Student: How does a small helical protein grip a surface where aromatic and other greasy side chains lie among acidic ones? The target is a PLD phosphodiesterase domain-containing protein from Halobacteria, possibly just one domain of it.

Target: MTRAFTLPSNELAYFIGYTLIHADRVVLVSPWLSDVELRFPVNDQTSSRELLLSEAVAELTDTSITFLINGNEDHNDYIKSRVERNAKVIDVSDLHAKAVITDDWIYAGSANITRRGLLVNRELCKVVTNAHSDVNTYVKEELDIDL

Starting 94-residue minibinder: DLRKSILLFLKNKKFRKEFKKFSKEALKKLKEFFENGPDDEEEKKKLIKFIEKVYEKLYKFVAKNGGNDPALKAAKALIEALIKFISAILDNFQ

Here is the predicted structure of the unmutated complex.
């Protein structure tokens, strides 16, 4: 039986940051994508800013990271240019799904990986266990995309 | 600067490998707890004790191998991220 829990939308940035550090393979599905601030527990009140998504991707060289984005518009060009050195970016013209997919855990919901999706909008964010054998199988079976 | 400490930790393959190893152990237990049901008080106690062991092991590993303040701050932040993730699941479990 696949079980789910509701992730408060203001914790999605935290979930993304954690999965990037923890997982060996991550697929991030977001039709609209920006260079968001990831949340790691920051206990030092004198810290400047949170770590940017592009900064984390640049350092995670032994993690397989893939972004699925909607390439029909130019608003993803900035983040694409920032991450493509160390991550695969795939344009999917009819993409509307929002997900973060690992071998063990799946976020699926309404929030894009943008400041608005993480901080501004009311969003529904669900986390489930991955019932498929791995990330690529999930993406093939649930999104009909061959990675 | 904690941001810089996290970046330095991410560059250190040895520390990152150990973090992934221990966090996978914790998440495997959490997944088993989640799939088997939340109403077993003994399973909750076992999960809490296991999380405490993961936290202790990761901190000791960093102290033994890194030794300097930025590496320990980064390790502590990443361990707290693991604990917060587990806590969010436990707080929102249905």
């Amino acid at each position: 039986m696949t079980r789910a829990f509701t992730l408060p939308s203001n914790e999605l940035a935290y979930f993304i940051g954690y999965t990037l550090i923890h997982a060996d393979r991550v697929v991030l599905v977001s039709p609209w994508l920006s260079d968001v601030e990831l949340r790691f527990p920051v206990n030092d009140q004198t810290s400047s800013r949170e770590l940017l998504l592009s900064e984390a991707v640049a350092e995670l060289t032994d993690t397989s990271i893939t972004f699925l984005i909607n390439g029909n518009e130019d608003h993803n060009d900035y983040i694409k240019s920032r991450v493509e050195r160390n991550a695969k970016v795939i344009d999917v013209s009819d993409l509307h799904a929002k997900a973060v997919i690992t071998d063990d855990w799946i976020y699926a919901g309404s929030a894009n990986i943008t400041r608005r999706g993480l901080l501004v909008n009311r969003e529904l964010c669900k986390v489930v266990t991955n019932a498929h054998s791995d990330v690529n199988t999930y993406v093939k079976e649930e999104l009909d995309i061959d990675l | 600067d904690l941001r810089k400490s996290i970046l330095l930790f991410l560059k250190n393959k040895k520390f990152r490998k150990e973090f992934k190893k221990f966090s996978k152990e914790a998440l495997k237990k959490l997944k088993e707890f989640f799939e088997n049901g939340p109403d077993d008080e003994e399973e909750k106690k076992k999960l809490i004790k296991f999380i405490e062991k993961v936290y202790e092991k990761l901190y000791k590993f960093v102290a033994k191998n890194g030794g300097n303040d930025p590496a320990l701050k980064a390790a502590k932040a990443l361990i707290e991220a693991l604990i917060k993730f587990i806590s969010a699941i436990l707080d929102n479990f249905q």

Tutor: It has to cover the greasy patches while giving nearby charges partners or water. Every structure and outcome here is computed, and none comes from an assay.

Student: Does editing the binder with L2I/L10I/S23A/A81S compromise recognition?

Tutor: No, predicted recognition is about the same, so the starting design remains the incumbent. In helix 1, Ile2 leaves the target's Val42, and Ile10 trades its Ile21 for Leu60. In helix 2, Ala23 cannot hydrogen-bond to target His22 as serine does. In helix 4, Ser81 loses target Tyr14 and Tyr18 but bonds to the Pro41 backbone. Gains and losses may cancel.

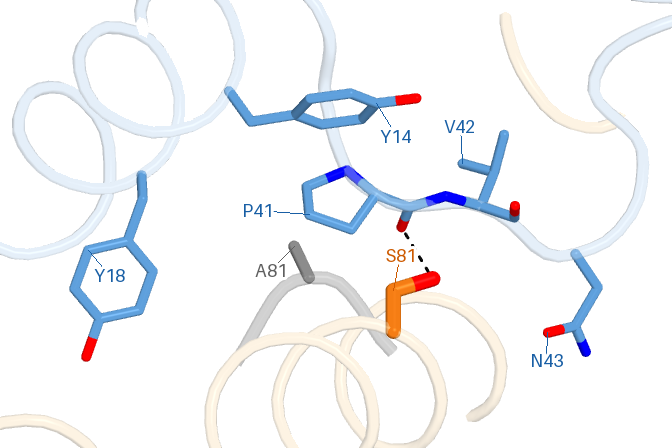
A81S, with the old side chain gray, the new one orange, and target residues including Tyr14, Tyr18 and Pro41 blue. The close-ups each come from a single predicted structure, whose polar contacts are dashed; some don't hold up in repeat predictions, and the text doesn't count them.

Student: In what direction, if any, would R16L/A81S move binding?

Tutor: Upward, in the prediction, and this variant becomes the incumbent. Leu16, in helix 2, still rests against target Leu60 but gives up arginine's salt bridge to Asp62. Ser81 keeps only target Pro41, and binder Lys20 loses its bridge to target Asp24. Leucine may suit its greasy neighbour better, but neither edit is isolated.

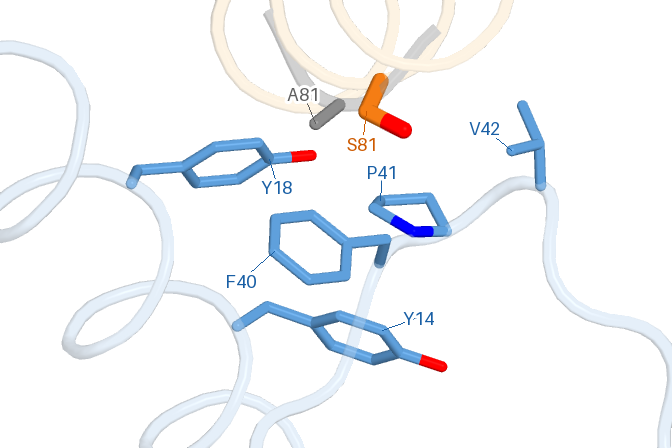
A81S beside target Tyr14, Tyr18 and Pro41.

Student: Does F85I/F93E hurt binding?

Tutor: No, predicted binding is essentially unchanged, so the incumbent stands. In helix 4, Ile85 keeps target Phe15 and exchanges Tyr18 for Tyr14. Glu93 forms a salt bridge with target Arg3, which phenylalanine only grazes. Position 85 seems able to manage without a ring.

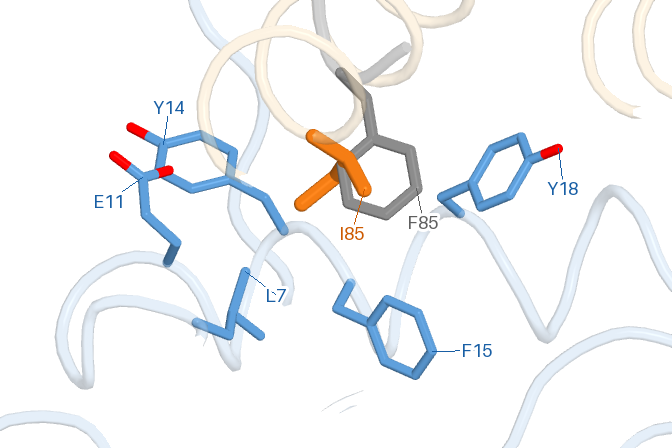
F85I near target Tyr14, Phe15 and Tyr18.

Student: How would binding shift with L7K/F85D?

Tutor: It would likely weaken sharply, and no reliable pose emerges to show new contacts. The incumbent's Leu7, in helix 1, lies against target Leu51, and its Phe85 against target Phe15 and Tyr18. Both edits put charge on greasy surface, where shedding water is probably costly.

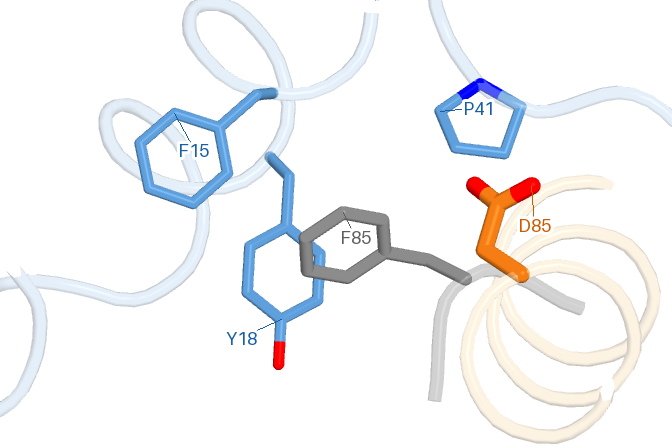
F85D with target Phe15, Tyr18 and Pro41.

Student: Does I6F/F19W/L30Q/A77I compromise recognition?

Tutor: Yes, severely, by prediction, leaving the pose uncertain. Binder Ile6 normally meets target Phe40, Phe19 meets Ile21 and His22, Leu30 meets Trp105, and Ala77 brushes Val42. Three side chains grow and one turns polar, so crowding or lost hydrophobic contact could be responsible.

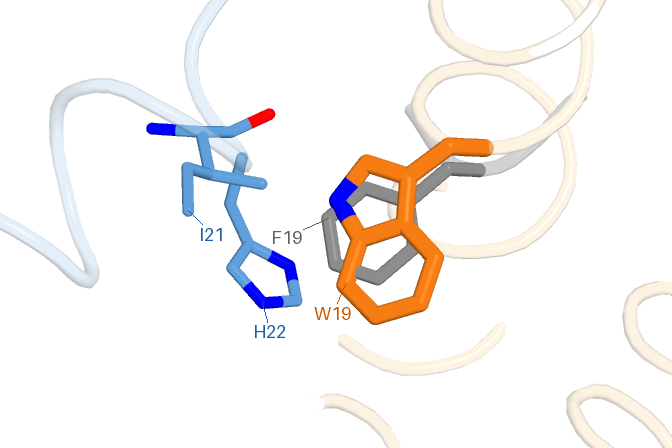
F19W next to target Ile21 and His22.

Student: Which way would L10Y/K20Y/G37S/S81F move binding?

Tutor: Far downward, with no dependable modelled complex. The incumbent's Lys20, in helix 2, hydrogen-bonds to target Thr63 and the Ala23 backbone, which tyrosine may not reproduce. Rings also replace Leu10 by target Glu59 and little Ser81 by target Pro41, while a loop glycine near target Arg3 gains a side chain. The cause cannot be separated.

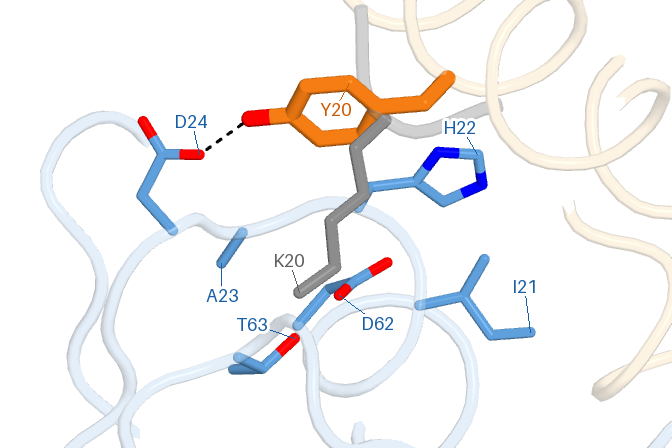
K20Y among target Ile21, Ala23, Asp24 and Thr63.

Student: Does K20E/E80K hurt binding?

Tutor: Yes, it is predicted to hurt badly, and no placement is convincing. Binder Glu80, in helix 4, has no stable partner to lose. Suspicion falls on Glu20, which cannot donate lysine's hydrogen bonds and brings negative charge toward target Asp24 and Asp62.

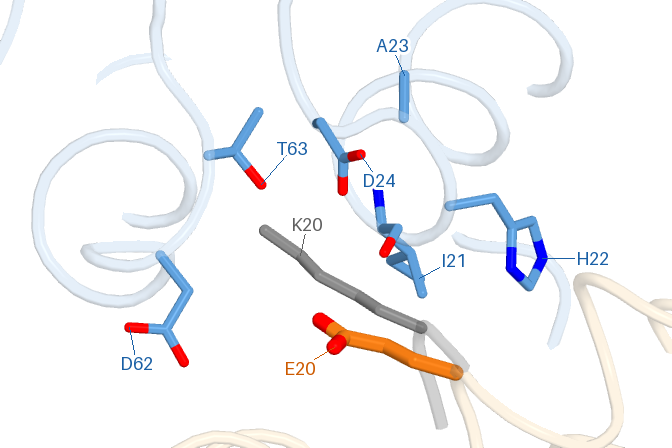
K20E near target Ala23, Asp24, Asp62 and Thr63.

Student: How would binding shift if the binder took on K20F/E35Y?

Tutor: It would probably weaken greatly, with the pose unresolved. Phenylalanine has no donor for Lys20's partners. Further along helix 2, the other edit removes the glutamate that hydrogen-bonds to target Thr129, so either could matter.

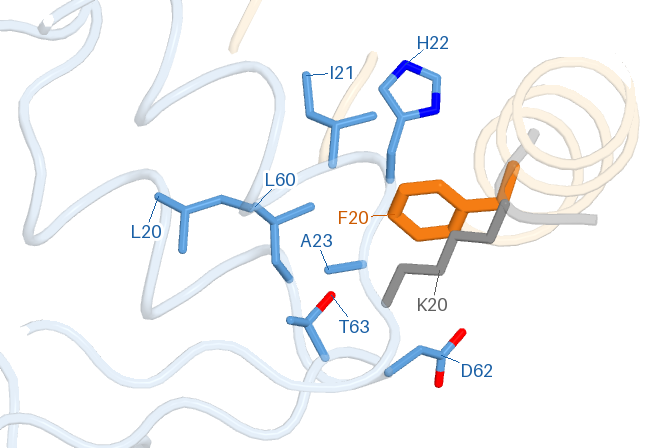
K20F with target Ile21, Ala23 and Thr63.

Student: Does L7I/K20F compromise recognition?

Tutor: Yes, predicted recognition collapses, along with confidence in the pose. Ile7 stays hydrophobic, though its branching could alter the fit against target Leu51. Losing Lys20 is the recurring feature, but that edit never comes alone.

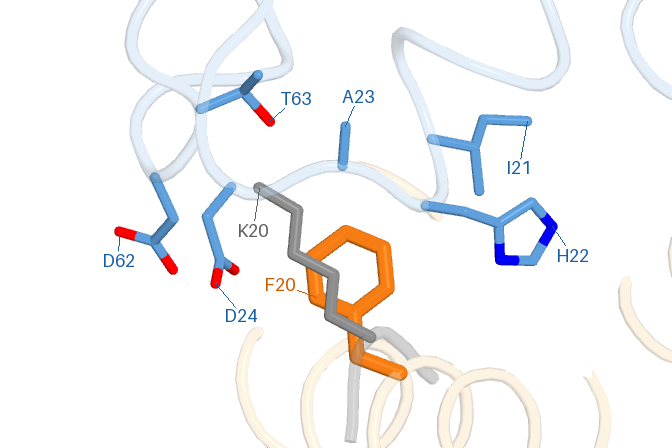
K20F beside target His22, Ala23, Asp24 and Thr63.

Student: In what direction would K11R/L30F/E35Y/L82Q move binding?

Tutor: It stays put in the prediction, and the edits are not kept. Arg11, in helix 1, turns contact with target Glu59 into a salt bridge. Phe30 stays on target Trp105, and Tyr35 touches Thr129 without the hydrogen bond. Gln82, in helix 4, retains target Tyr18 but loses His22. That E35Y is tolerated here points further toward K20F in their earlier pairing.

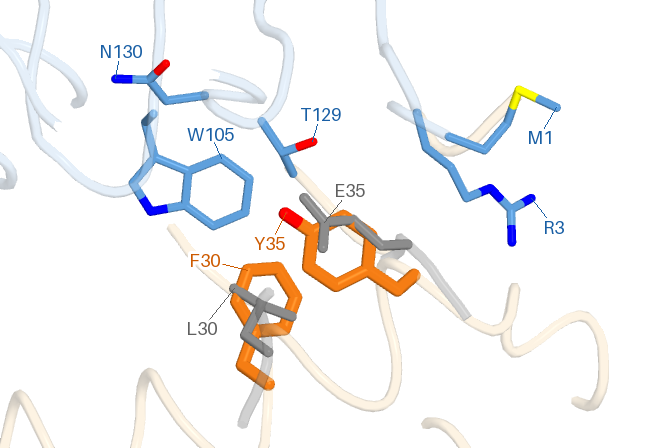
E35Y and L30F near target Trp105 and Thr129.

Student: Does I6V/L82K hurt binding?

Tutor: Yes, expected binding falls steeply, with no trustworthy pose. Valine shortens the side chain reaching target Phe40, and lysine replaces the leucine against target Tyr18 and His22. Since neutral glutamine is tolerated at 82, the trouble may be buried charge, the shorter reach at 6, or both.

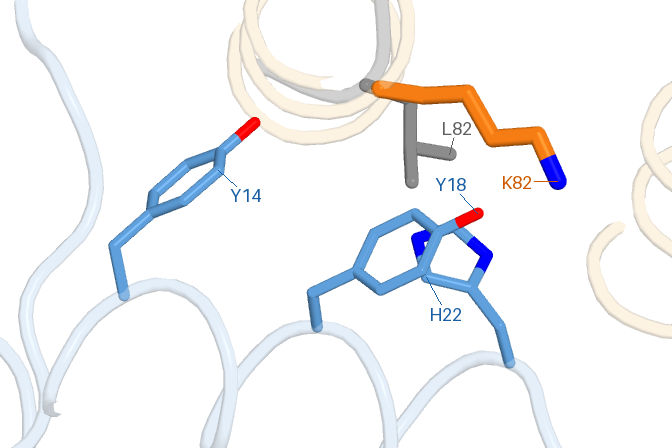
L82K with target Tyr14, Tyr18 and His22.

Student: How would binding shift with L2Y/R3W/F85Y/I89F?

Tutor: It would likely weaken a great deal, and the complex is ill defined. In helix 1, Leu2 only skims target Val42, but binder Arg3 has a salt bridge with target Glu55 that tryptophan cannot make. In helix 4, Tyr85 adds a hydroxyl by target Phe15, and Phe89 adds bulk against target Phe5. Aromatic surfaces need not welcome more rings.

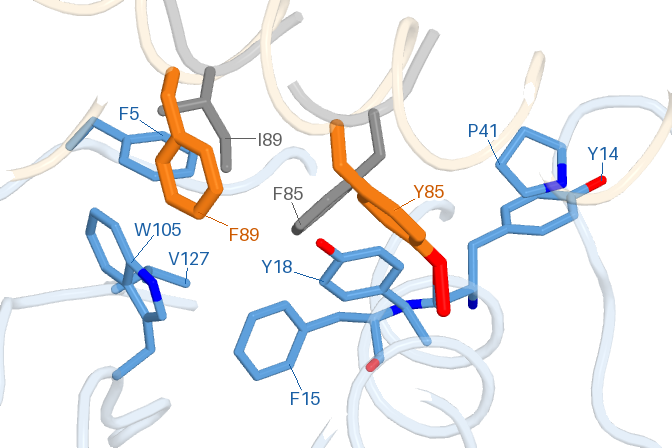
F85Y and I89F among target Phe5, Phe15, Tyr18 and Trp105.

Student: Does R3M/L7F/L16F/I89Y compromise recognition?

Tutor: Yes, heavily, according to the prediction, with no pose to rely on. The bridge to target Glu55 is again forfeited, although methionine would remove a like-charge encounter with target Arg49. Rings replace the binder's aliphatic side chains against target Leu51, Leu60 and Phe5, perhaps overfilling those spots.

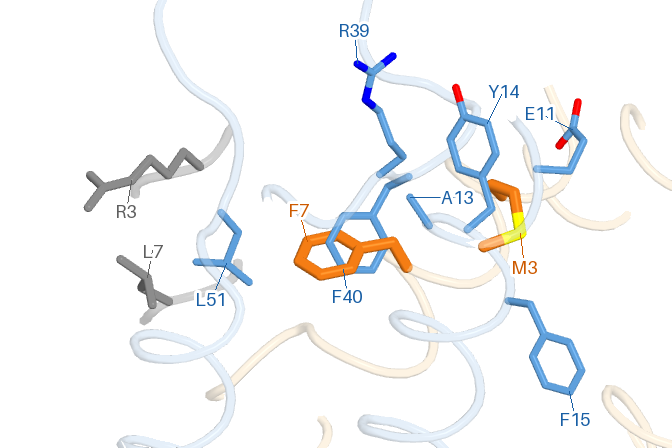
L7F and R3M laid onto the incumbent's pose, with target residues including Tyr14, Phe40 and Leu51.

Student: Which way would E80L/I83K move binding?

Tutor: Upward, as modelled, making this the new incumbent. Leu80 settles against target Pro41 and Val42, where glutamate holds nothing consistently. Position 83, also in helix 4, has no lasting target contact before or after. Covering that greasy loop is the plausible gain, though the edits come together.

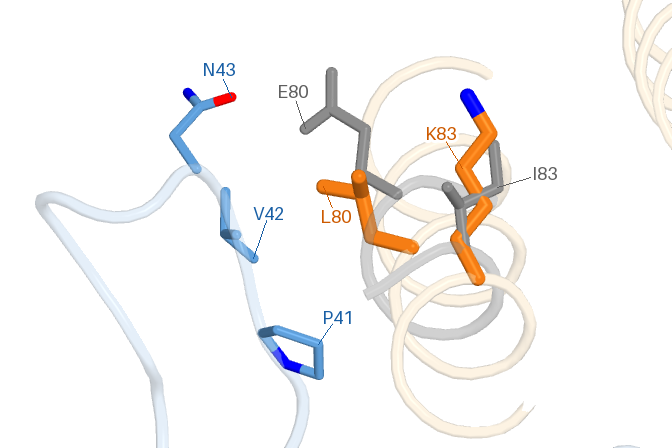
E80L and I83K by target Pro41, Val42 and Asn43.

Student: Does L10A/L27T/A77V/F85D hurt binding?

Tutor: Yes, the predicted loss is large and the pose doubtful. Ala10 shortens the reach toward target Ile21 and Glu59, Thr27 replaces a helix 2 leucine on target Tyr18 and His22, and Val77 adds bulk near target Pro41. Asp85 again puts charge against the target's Phe15, Tyr18 and Trp105, making it a leading suspect.

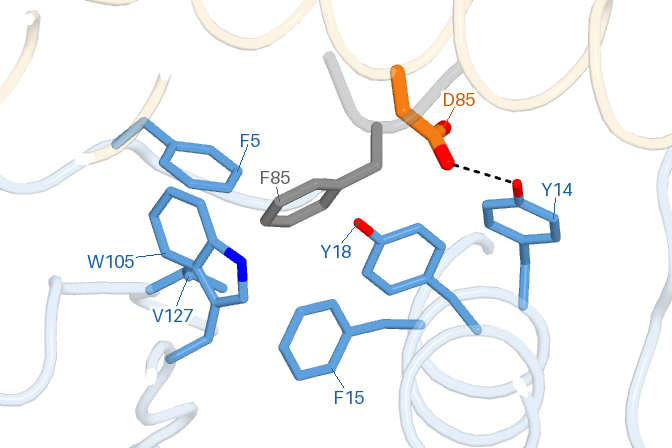
F85D facing target Phe15, Tyr18 and Trp105.

Student: How would binding shift with L10I/L27S/F34M/Q94I?

Tutor: It would probably strengthen greatly, and this variant takes over. Ile10 keeps target Ile21 and Glu59 and adds Leu60. Ser27 leaves target Tyr18 and His22, lying instead against Asp104 and hydrogen-bonding to Trp105. Met34, also in helix 2, keeps phenylalanine's partners and adds a backbone hydrogen bond to target Arg3. Terminal Ile94, like the glutamine, finds no steady partner. Binder Lys20 regains target Asp24. Smaller or more flexible side chains may seat helix 2 better, but no single edit can claim the gain.

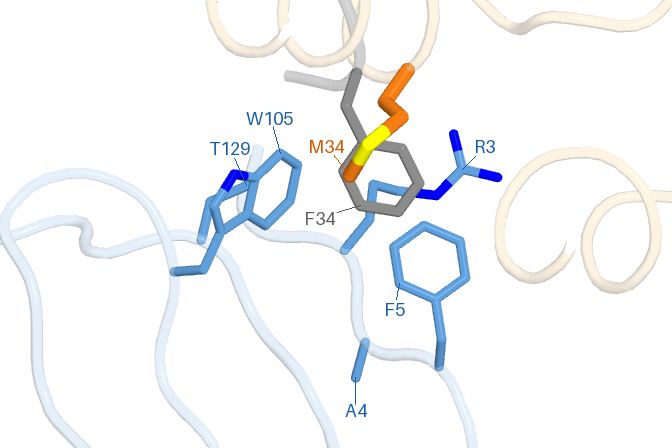
F34M near target Arg3, Trp105 and Thr129.

Student: Which design is best overall?

Tutor: That one, carrying R16L/A81S, E80L/I83K and L10I/L27S/F34M/Q94I. It is predicted to bind far better than the start, with a confidently modelled interface.

Final binder: DLRKSILLFIKNKKFLKEFKKFSKEASKKLKEFMENGPDDEEEKKKLIKFIEKVYEKLYKFVAKNGGNDPALKAAKALILSLKKFISAILDNFI

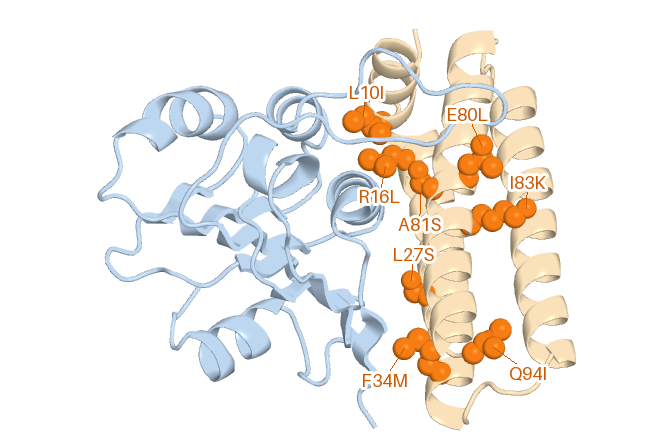
The whole final complex, with the target pale blue, the binder pale orange, and side chains that differ from the start as orange spheres.

Student: So what does this target want from a binder?

Tutor: The predictions favor hydrophobic side chains of fitting size: binder Ile6 on target Phe40, Leu7 on Leu51, Ile10 and Leu16 on Leu60, and Leu80 on Pro41 and Val42. Binder Phe85 and Ile89 cover the target's aromatic patch around Phe5, Phe15 and Trp105, with Ser27 and Met34 alongside Trp105.

They also favor positive partners for the target's acids, notably binder Lys20 by target Asp24, Ala23 and Thr63, and binder Arg3 on target Glu55. They disfavor replacing those two, putting charge at binder positions 7, 82 or 85, and adding several bulky rings at once, although each warning rests on edits made in combination.